# Recognizing the Loops and Strands of a Dioxygenase Ferredoxin

An aspartate sits in a loop of the target, a 3-phenylpropionate/cinnamic acid dioxygenase ferredoxin subunit from Planctomycetota. Tyrosine, lysine and glutamine side chains from the starting design, a 67-residue helical minibinder, converge on it. All structures and binding changes described here are computed, and none is confirmed by measurement.

Target sequence: MNDFHSVGPTTDFPDPSSQLVEVDEIAVVLIHAAGHFYALDDVCTHDGGPLSDGDLCVEEATPTIACPRHGAQFALADGAAVTMPATKATQAHEVKVEGGQVYVRLCDSHANTRK

Starting binder: SREMRAMNEYYYLDYKAEYDVQKAILDAFEKANPGLGGAAAPIHQALRHKAMKPEFQYKFYRKMALQ

Here is the predicted structure of the unmutated complex.
């Protein structure tokens, strides 16, 4: 099980925003949207490039971030690929807020990069 | 790999250029508004956030391009 890492105060991450943070040498996109924090691998599974500059779409039942290059959408809650051209999910990570600080814990599938 | 280093360097340079623009805007605002209070404080905070995002990005990709 990975540990929670502080990525900064909540005031660094306005609603709405998406921003790259580094957690254990992994690029994570931290998303604050519609009153919630989410964390995904900062990678589009279609082309391998970053998601952090993508558009947030939070007005629908399933909030998403869209890859800025080809528009593949990923669900914020679990990283599921919602639209083509992506067919594989990106990884979602656990976020908590405690004492005005945002913490991210990488999912267990990333634990092997820290061996 | 050479491909991964080239990709990381590409993103580093792209985000560095964005950061340099946003940093210059922030610096100019701070120079014009010494004592950053009142009506200037919300604008200052917004400009700080606009520079912070590409700053995190370029620093990460520069680090990755050196590995």
């Amino acid at each position: 099980m990975n540990d929670f890492h502080s990525v900064g105060p909540t005031t660094d991450f306005p609603d709405p925003s998406s921003q790259l943070v580094e957690v254990d040498e992994i690029a994570v996109v931290l998303i604050h949207a519609a009153g919630h924090f989410y964390a995904l691998d900062d990678v589009c599974t279609h082309d391998g490039g970053p998601l952090s500059d993508g558009d947030l779409c939070v007005e629908e039942a399933t909030p998403t971030i869209a890859c800025p290059r080809h528009g593949a959408q990923f669900a914020l809650a679990d990283g599921a690929a919602v639209t083509m051209p992506a067919t594989k999910a990106t990884q979602a990570h656990e976020v908590k807020v405690e004492g005005g600080q945002v913490y991210v814990r990488l999912c267990d599938s990333h634990a092997n990069t820290r061996k | 790999s050479r491909e991964m280093r080239a990709m990381n360097e590409y993103y580093y340079l792209d985000y560095k250029a964005e950061y340099d623009v946003q940093k210059a805007i922030l610096d100019a605002f701070e120079k014009a508004n010494p004592g950053l209070g009142g009506a200037a404080a919300p604008i200052h905070q917004a400009l700080r956030h606009k520079a912070m995002k590409p700053e995190f990005q370029y620093k990460f990709y520069r680090k990755m391009a050196l590995q």

On the binder's first helix, Y11 rests against target P50 and Y15 meets that aspartate, D53. The second helix supplies the rest of the interface, running from target T11 and D12 across the S18 to E22 strand. Each variant makes its swaps in the working design, the best binder so far.

## The second helix along the target strand

With M to K at position 64, the binder is predicted to bind the target less readily. Binder M64 has no lasting contact to lose, and the variant cannot be placed reliably, so the contacts offer no explanation. The methionine stays.

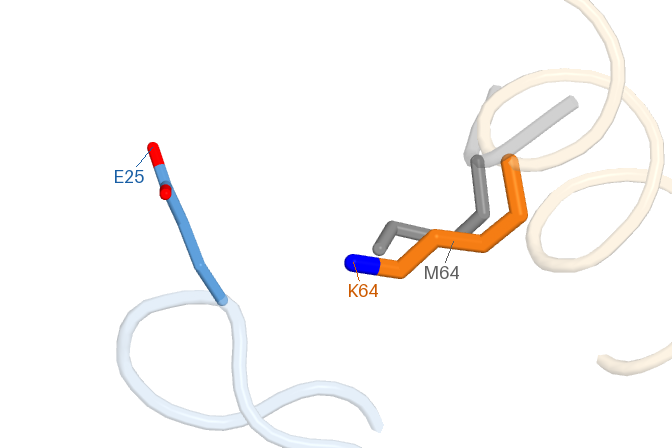
M to K at position 64 near target E25, with the old side chain gray, the new one orange and the target blue. Dashes in these pictures mark polar contacts in a single prediction; a bond that most other predictions lack is treated as absent in the text.

When M to L at position 52, K to M at 53 and F to E at 56 are modeled together, the complex is greatly destabilized. Binder K53 donates hydrogen bonds to the backbone of target S18 and S52 and pairs with D53, which methionine cannot do. Glutamate also brings negative charge toward an acidic site. Either could contribute, and the set is dropped.

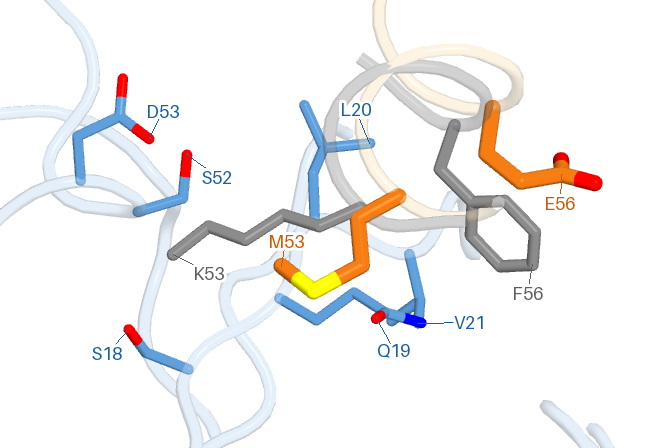
K to M at 53 and F to E at 56, overlaid on the earlier pose near target S18, Q19, V21 and D53.

Combining M to I at position 52, Y to F at 61 and K to R at 63 seems to hurt predicted binding badly. Binder M52 lies against target D12, Y61 grazes target L20, D42 and P50, and K63 forms a salt bridge with target E22. The swaps look conservative, yet together they leave no dependable binding geometry.

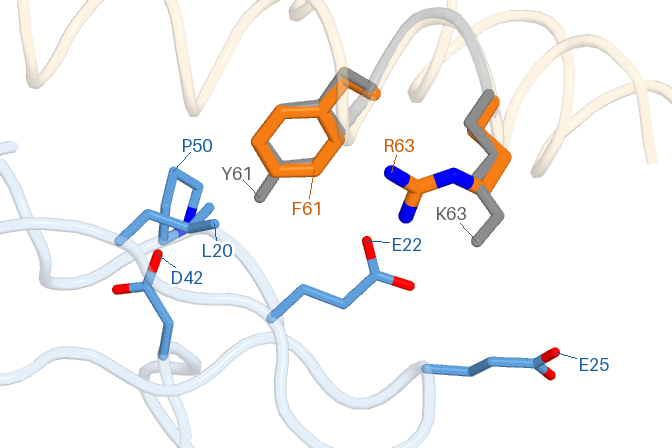
K to R at 63 and Y to F at 61, overlaid on the earlier pose near target L20, E22, D42 and P50.

## The loops bearing target D53 and D12

Y to H at position 15 is predicted to be strongly detrimental relative to the working design. The tyrosine both leans on target D53 and hydrogen bonds to it. Histidine can also donate a hydrogen bond, but its shorter side chain plausibly fails to reach.

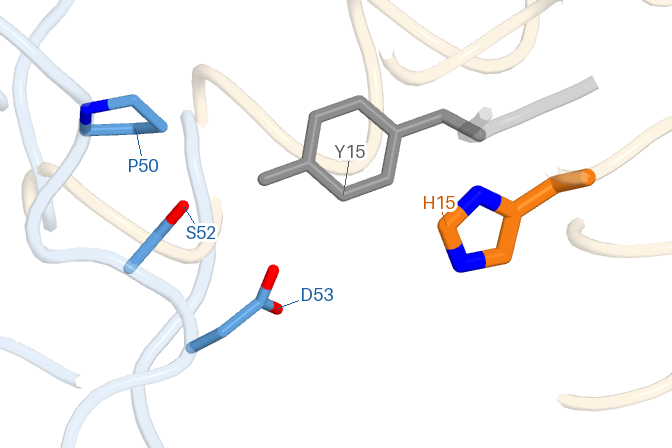
Y to H at 15, overlaid on the earlier pose near target P50, S52 and D53.

The change of H to F at position 49, M to F at 52 and F to N at 56 seems to hurt the modeled complex severely. Binder H49 hydrogen bonds to the backbone of target T11 and sits against P14. Phenylalanine keeps a ring but cannot make that bond, while asparagine offers less surface to target Q19 and V21. Their separate effects are unresolved.

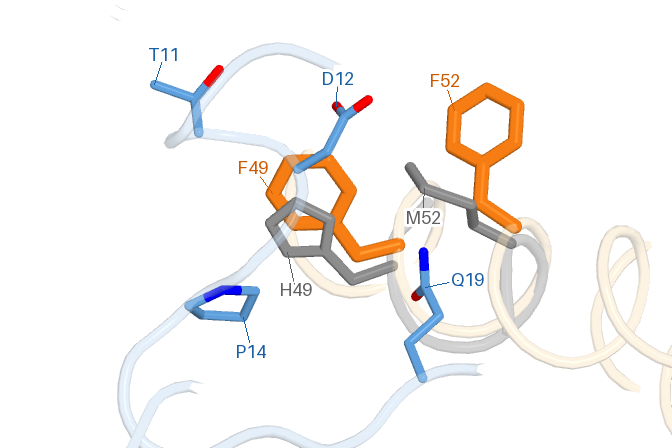
H to F at 49 and M to F at 52, overlaid on the earlier pose near target T11, D12 and P14.

Given Q to L at position 45, H to V at 49 and Q to H at 57, the binder is expected to bind far less readily. Binder Q45 only brushes target T11, but Q57 lies on target L20 and hydrogen bonds to S52 and D53. Histidine may not reproduce that amide's geometry, and valine cannot supply the hydrogen bond of binder H49.

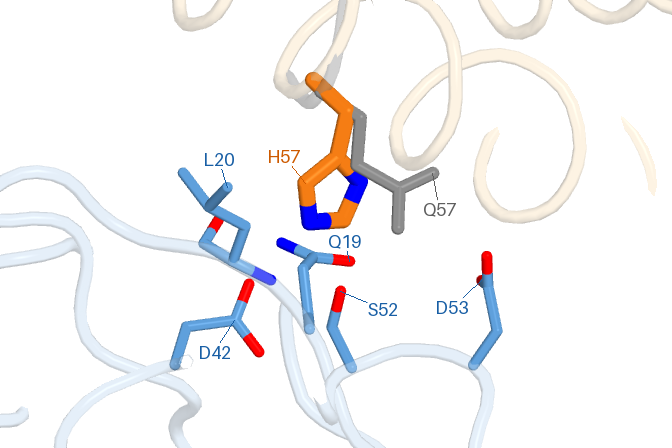
Q to H at 57, overlaid on the earlier pose near target L20, S52 and D53.

When M to K at position 52 is modeled alone, the complex is sharply destabilized. The methionine touches target D12, so lysine might seem a natural partner, yet no reliable arrangement emerges. A nearby opposite charge is evidently not enough in this design.

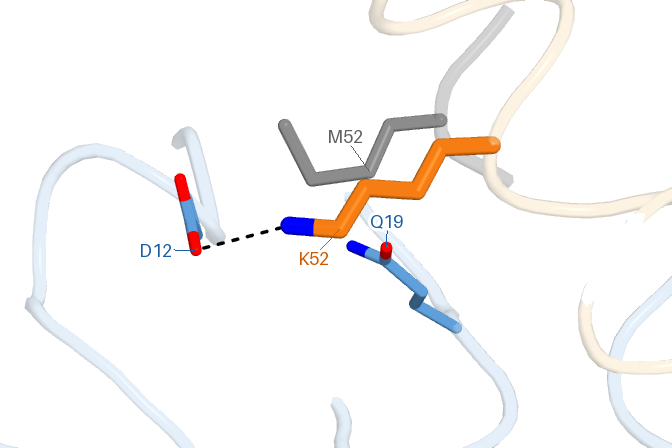
M to K at 52 beside target D12 and Q19.

## Target P50 and the middle of the interface

Swapping Y to V at position 11, M to K at 52 and Y to W at 61 seems to hurt predicted binding greatly. Valine removes the ring that covers target P50, and tryptophan adds bulk nearby. Because the lysine is already damaging alone, this variant says little about either.

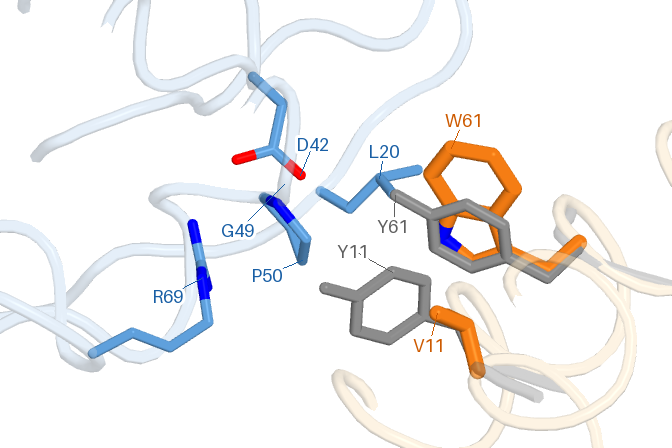
Y to W at 61 and Y to V at 11, overlaid on the earlier pose near target L20, D42 and P50.

Y to Q at position 11, K to M at 53 and Y to F at 61 are together expected to be highly detrimental. Aromatic rings stack well on proline, so glutamine may be a poor partner for target P50. However, the polar contacts of binder K53 are forfeited too.

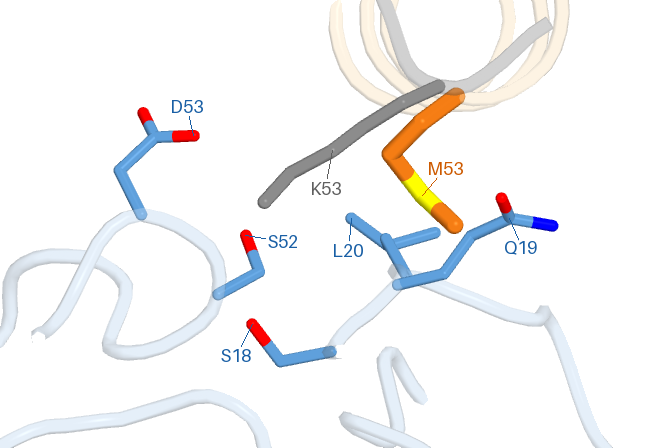
K to M at 53, overlaid on the earlier pose near target S18, S52 and D53.

The combination of Y to W at position 11, H to M at 49 and K to R at 63 seems to do great harm in the model. An aromatic ring remains available for target P50 and a positive charge for E22. Losing the histidine's bond to target T11 is one possible cause, but the larger replacements may also fit poorly.

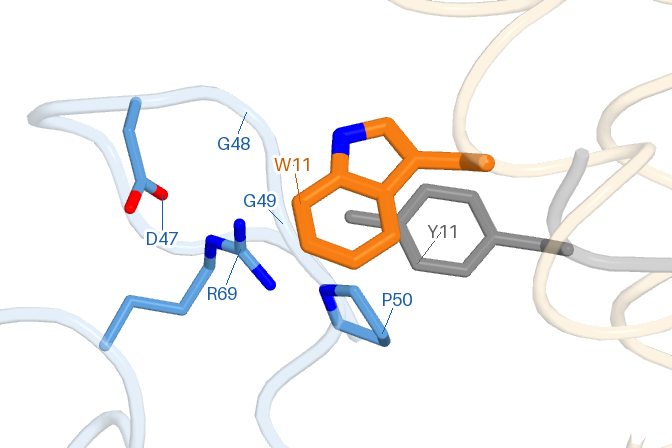
Y to W at 11 near target G49, P50 and R69.

With Y to M at position 11, Y to K at 15 and K to W at 53, the binder is predicted to bind much less readily. The first helix loses the rings facing target P50 and D53, and a bulky indole replaces the amine serving the target backbone. No single swap can be blamed.

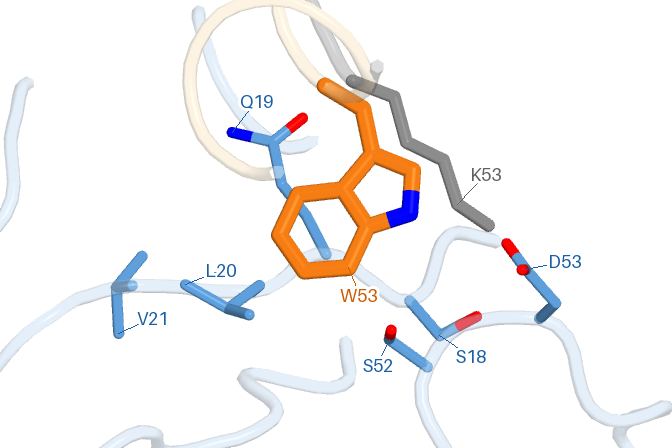
K to W at 53, overlaid on the earlier pose near target S18, Q19, S52 and D53.

Modeling H to I at position 49, M to N at 52 and F to I at 60 leaves the complex heavily destabilized. Binder F60 spreads across target L20, E22 and A27, a patch isoleucine may cover less well, and the other swaps alter the side chains facing the target's D12 loop. The starting binder remains the working design.

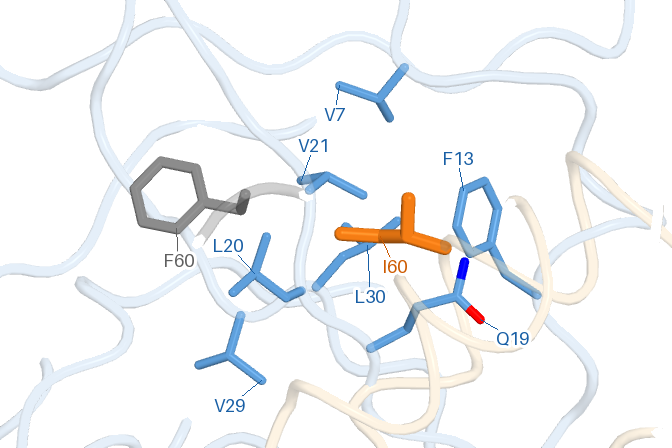
F to I at 60, overlaid on the earlier pose with target Q19, L20 and V21.

## Between target D12 and Q19

F to R at position 56 seems to help predicted binding greatly. Phenylalanine simply rests on target Q19 and V21. Arginine forms a salt bridge with target D12, hydrogen bonds to Q19, and lies against F13 and Q19. Its long stem and charged tip probably suit this mixture of nonpolar and polar surface. Although binder K53 loses its salt bridge to target D53, this variant becomes the working design.

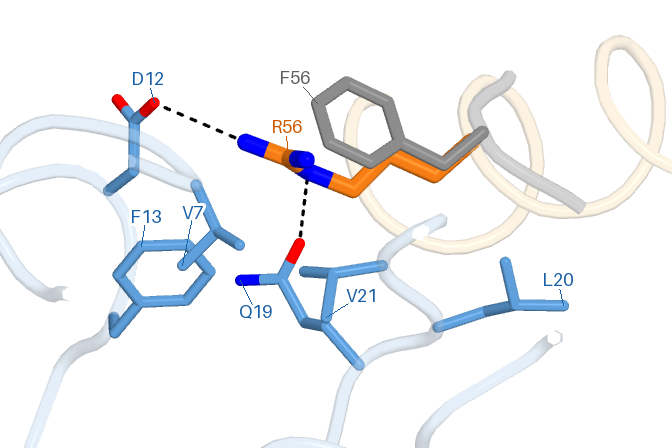
F to R at 56 among target D12, F13, Q19 and V21.

M to K at position 52, now alongside binder R56, is predicted to be roughly neutral. Where methionine presses against target D12, lysine only skims D12 and Q19, and it is not kept. The contrast with its earlier cost suggests that the arginine makes the interface more tolerant.

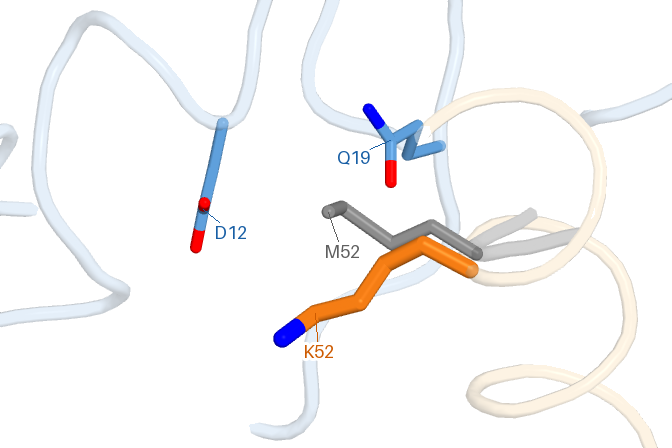
M to K at 52 near target D12 and Q19.

## The binder's loop and the interface rim

The L to G change at position 36 seems to do little to modeled binding. Neither residue makes a persistent target contact from this binder loop, which fits the result. Leucine is retained.

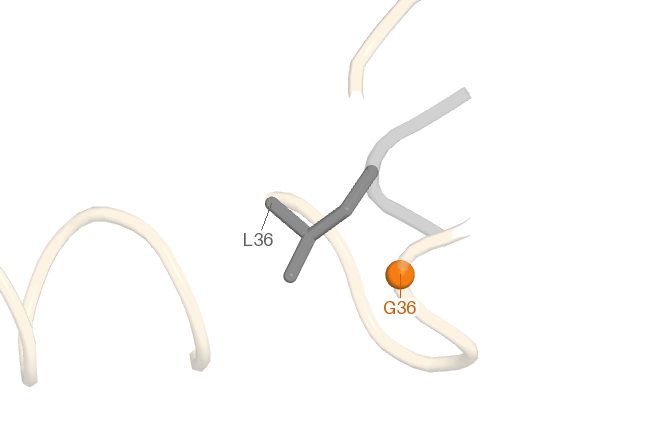
L to G at 36, with no target residue close enough to draw.

With I to K at position 25, A to P at 46 and M to K at 64, the binder is predicted to bind more readily, and all three swaps are carried forward. Positions 25 and 46 have no stable target contact before or after, while binder K64 gains a glancing one with target E25. Added positive charge may suit the acidic target, but the same swap at 64 hurts the starting binder. The contacts do not explain the gain, and no swap earns individual credit.

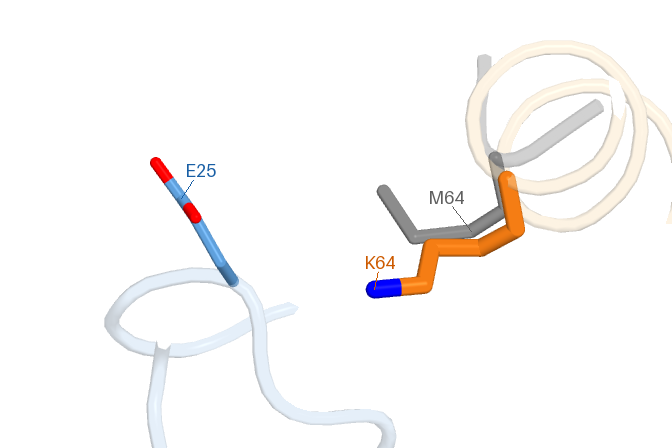
M to K at 64 beside target E25.

## The carboxylates of target D12 and E22

When R to G at position 56 is modeled, the complex is destabilized. Glycine makes only faint contact with target L20, giving up the salt bridge to D12, the hydrogen bond to Q19 and the contact with F13. This supports a direct role for the arginine side chain, which stays.

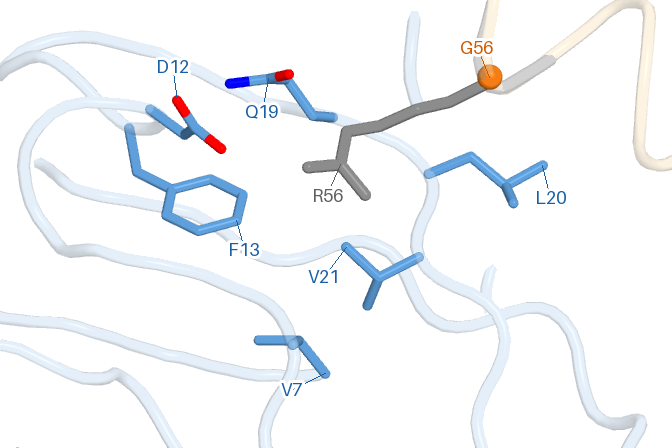
R to G at 56 among target D12, F13, Q19 and L20.

K to Y at position 63 seems to hurt predicted binding severely. Uncharged tyrosine cannot replace the lysine's salt bridge to target E22, and the variant has no trustworthy placement. Lost charge pairing is a likely cause, though the ring's bulk may contribute. Lysine is retained.

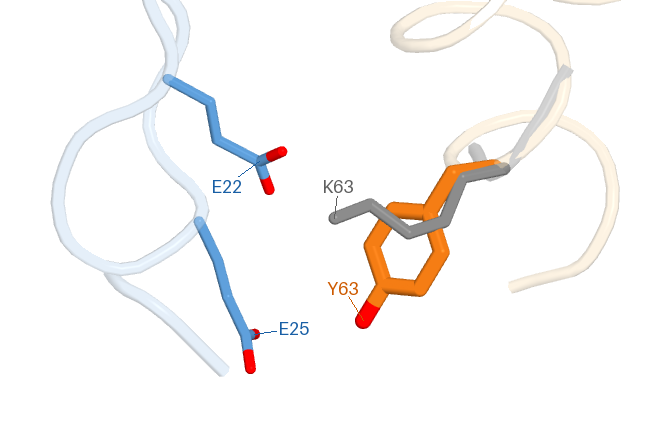
K to Y at 63, overlaid on the earlier pose near target E22 and E25.

## The interface as a whole

The best design overall: SREMRAMNEYYYLDYKAEYDVQKAKLDAFEKANPGLGGAAAPIHQPLRHKAMKPERQYKFYRKKALQ

It carries I to K at position 25, A to P at 46, F to R at 56 and M to K at 64. Its predicted binding is far better than that of the starting binder, and its interface is modeled with confidence. Binder R48, never swapped, now also forms a salt bridge with target D12.

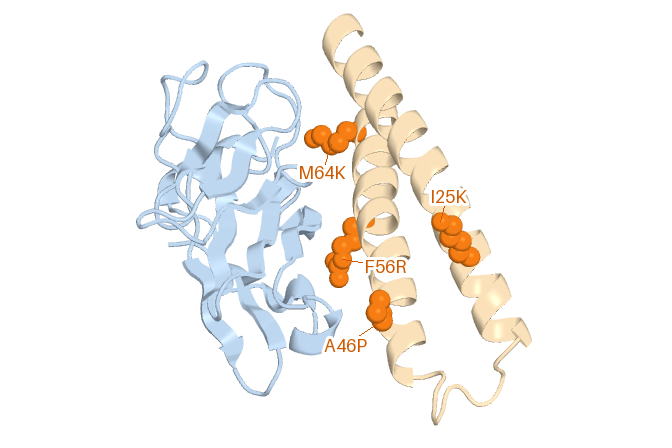
The final complex, with the target pale blue, the binder pale orange and side chains that differ from the start as orange spheres.

The predictions favor well-placed positive charges: arginine at binder position 56, reaching target D12, F13 and Q19, and lysine at 63, facing target E22. They also favor tyrosine at 15 for its hydrogen bond to target D53. Single swaps support each of these preferences.

On the weaker evidence of contacts and combined swaps, they favor aromatic rings at binder positions 11 and 60 to cover target P50 and L20, and hydrogen-bonding side chains in binder H49, K53 and Q57. Methionine is the safest choice at 52, where lysine is tolerated only with R56 present. The predictions argue against removing the side chain at 56, shortening the tyrosine at 15, trading the charge at 63 for a ring, or replacing several interface residues at once.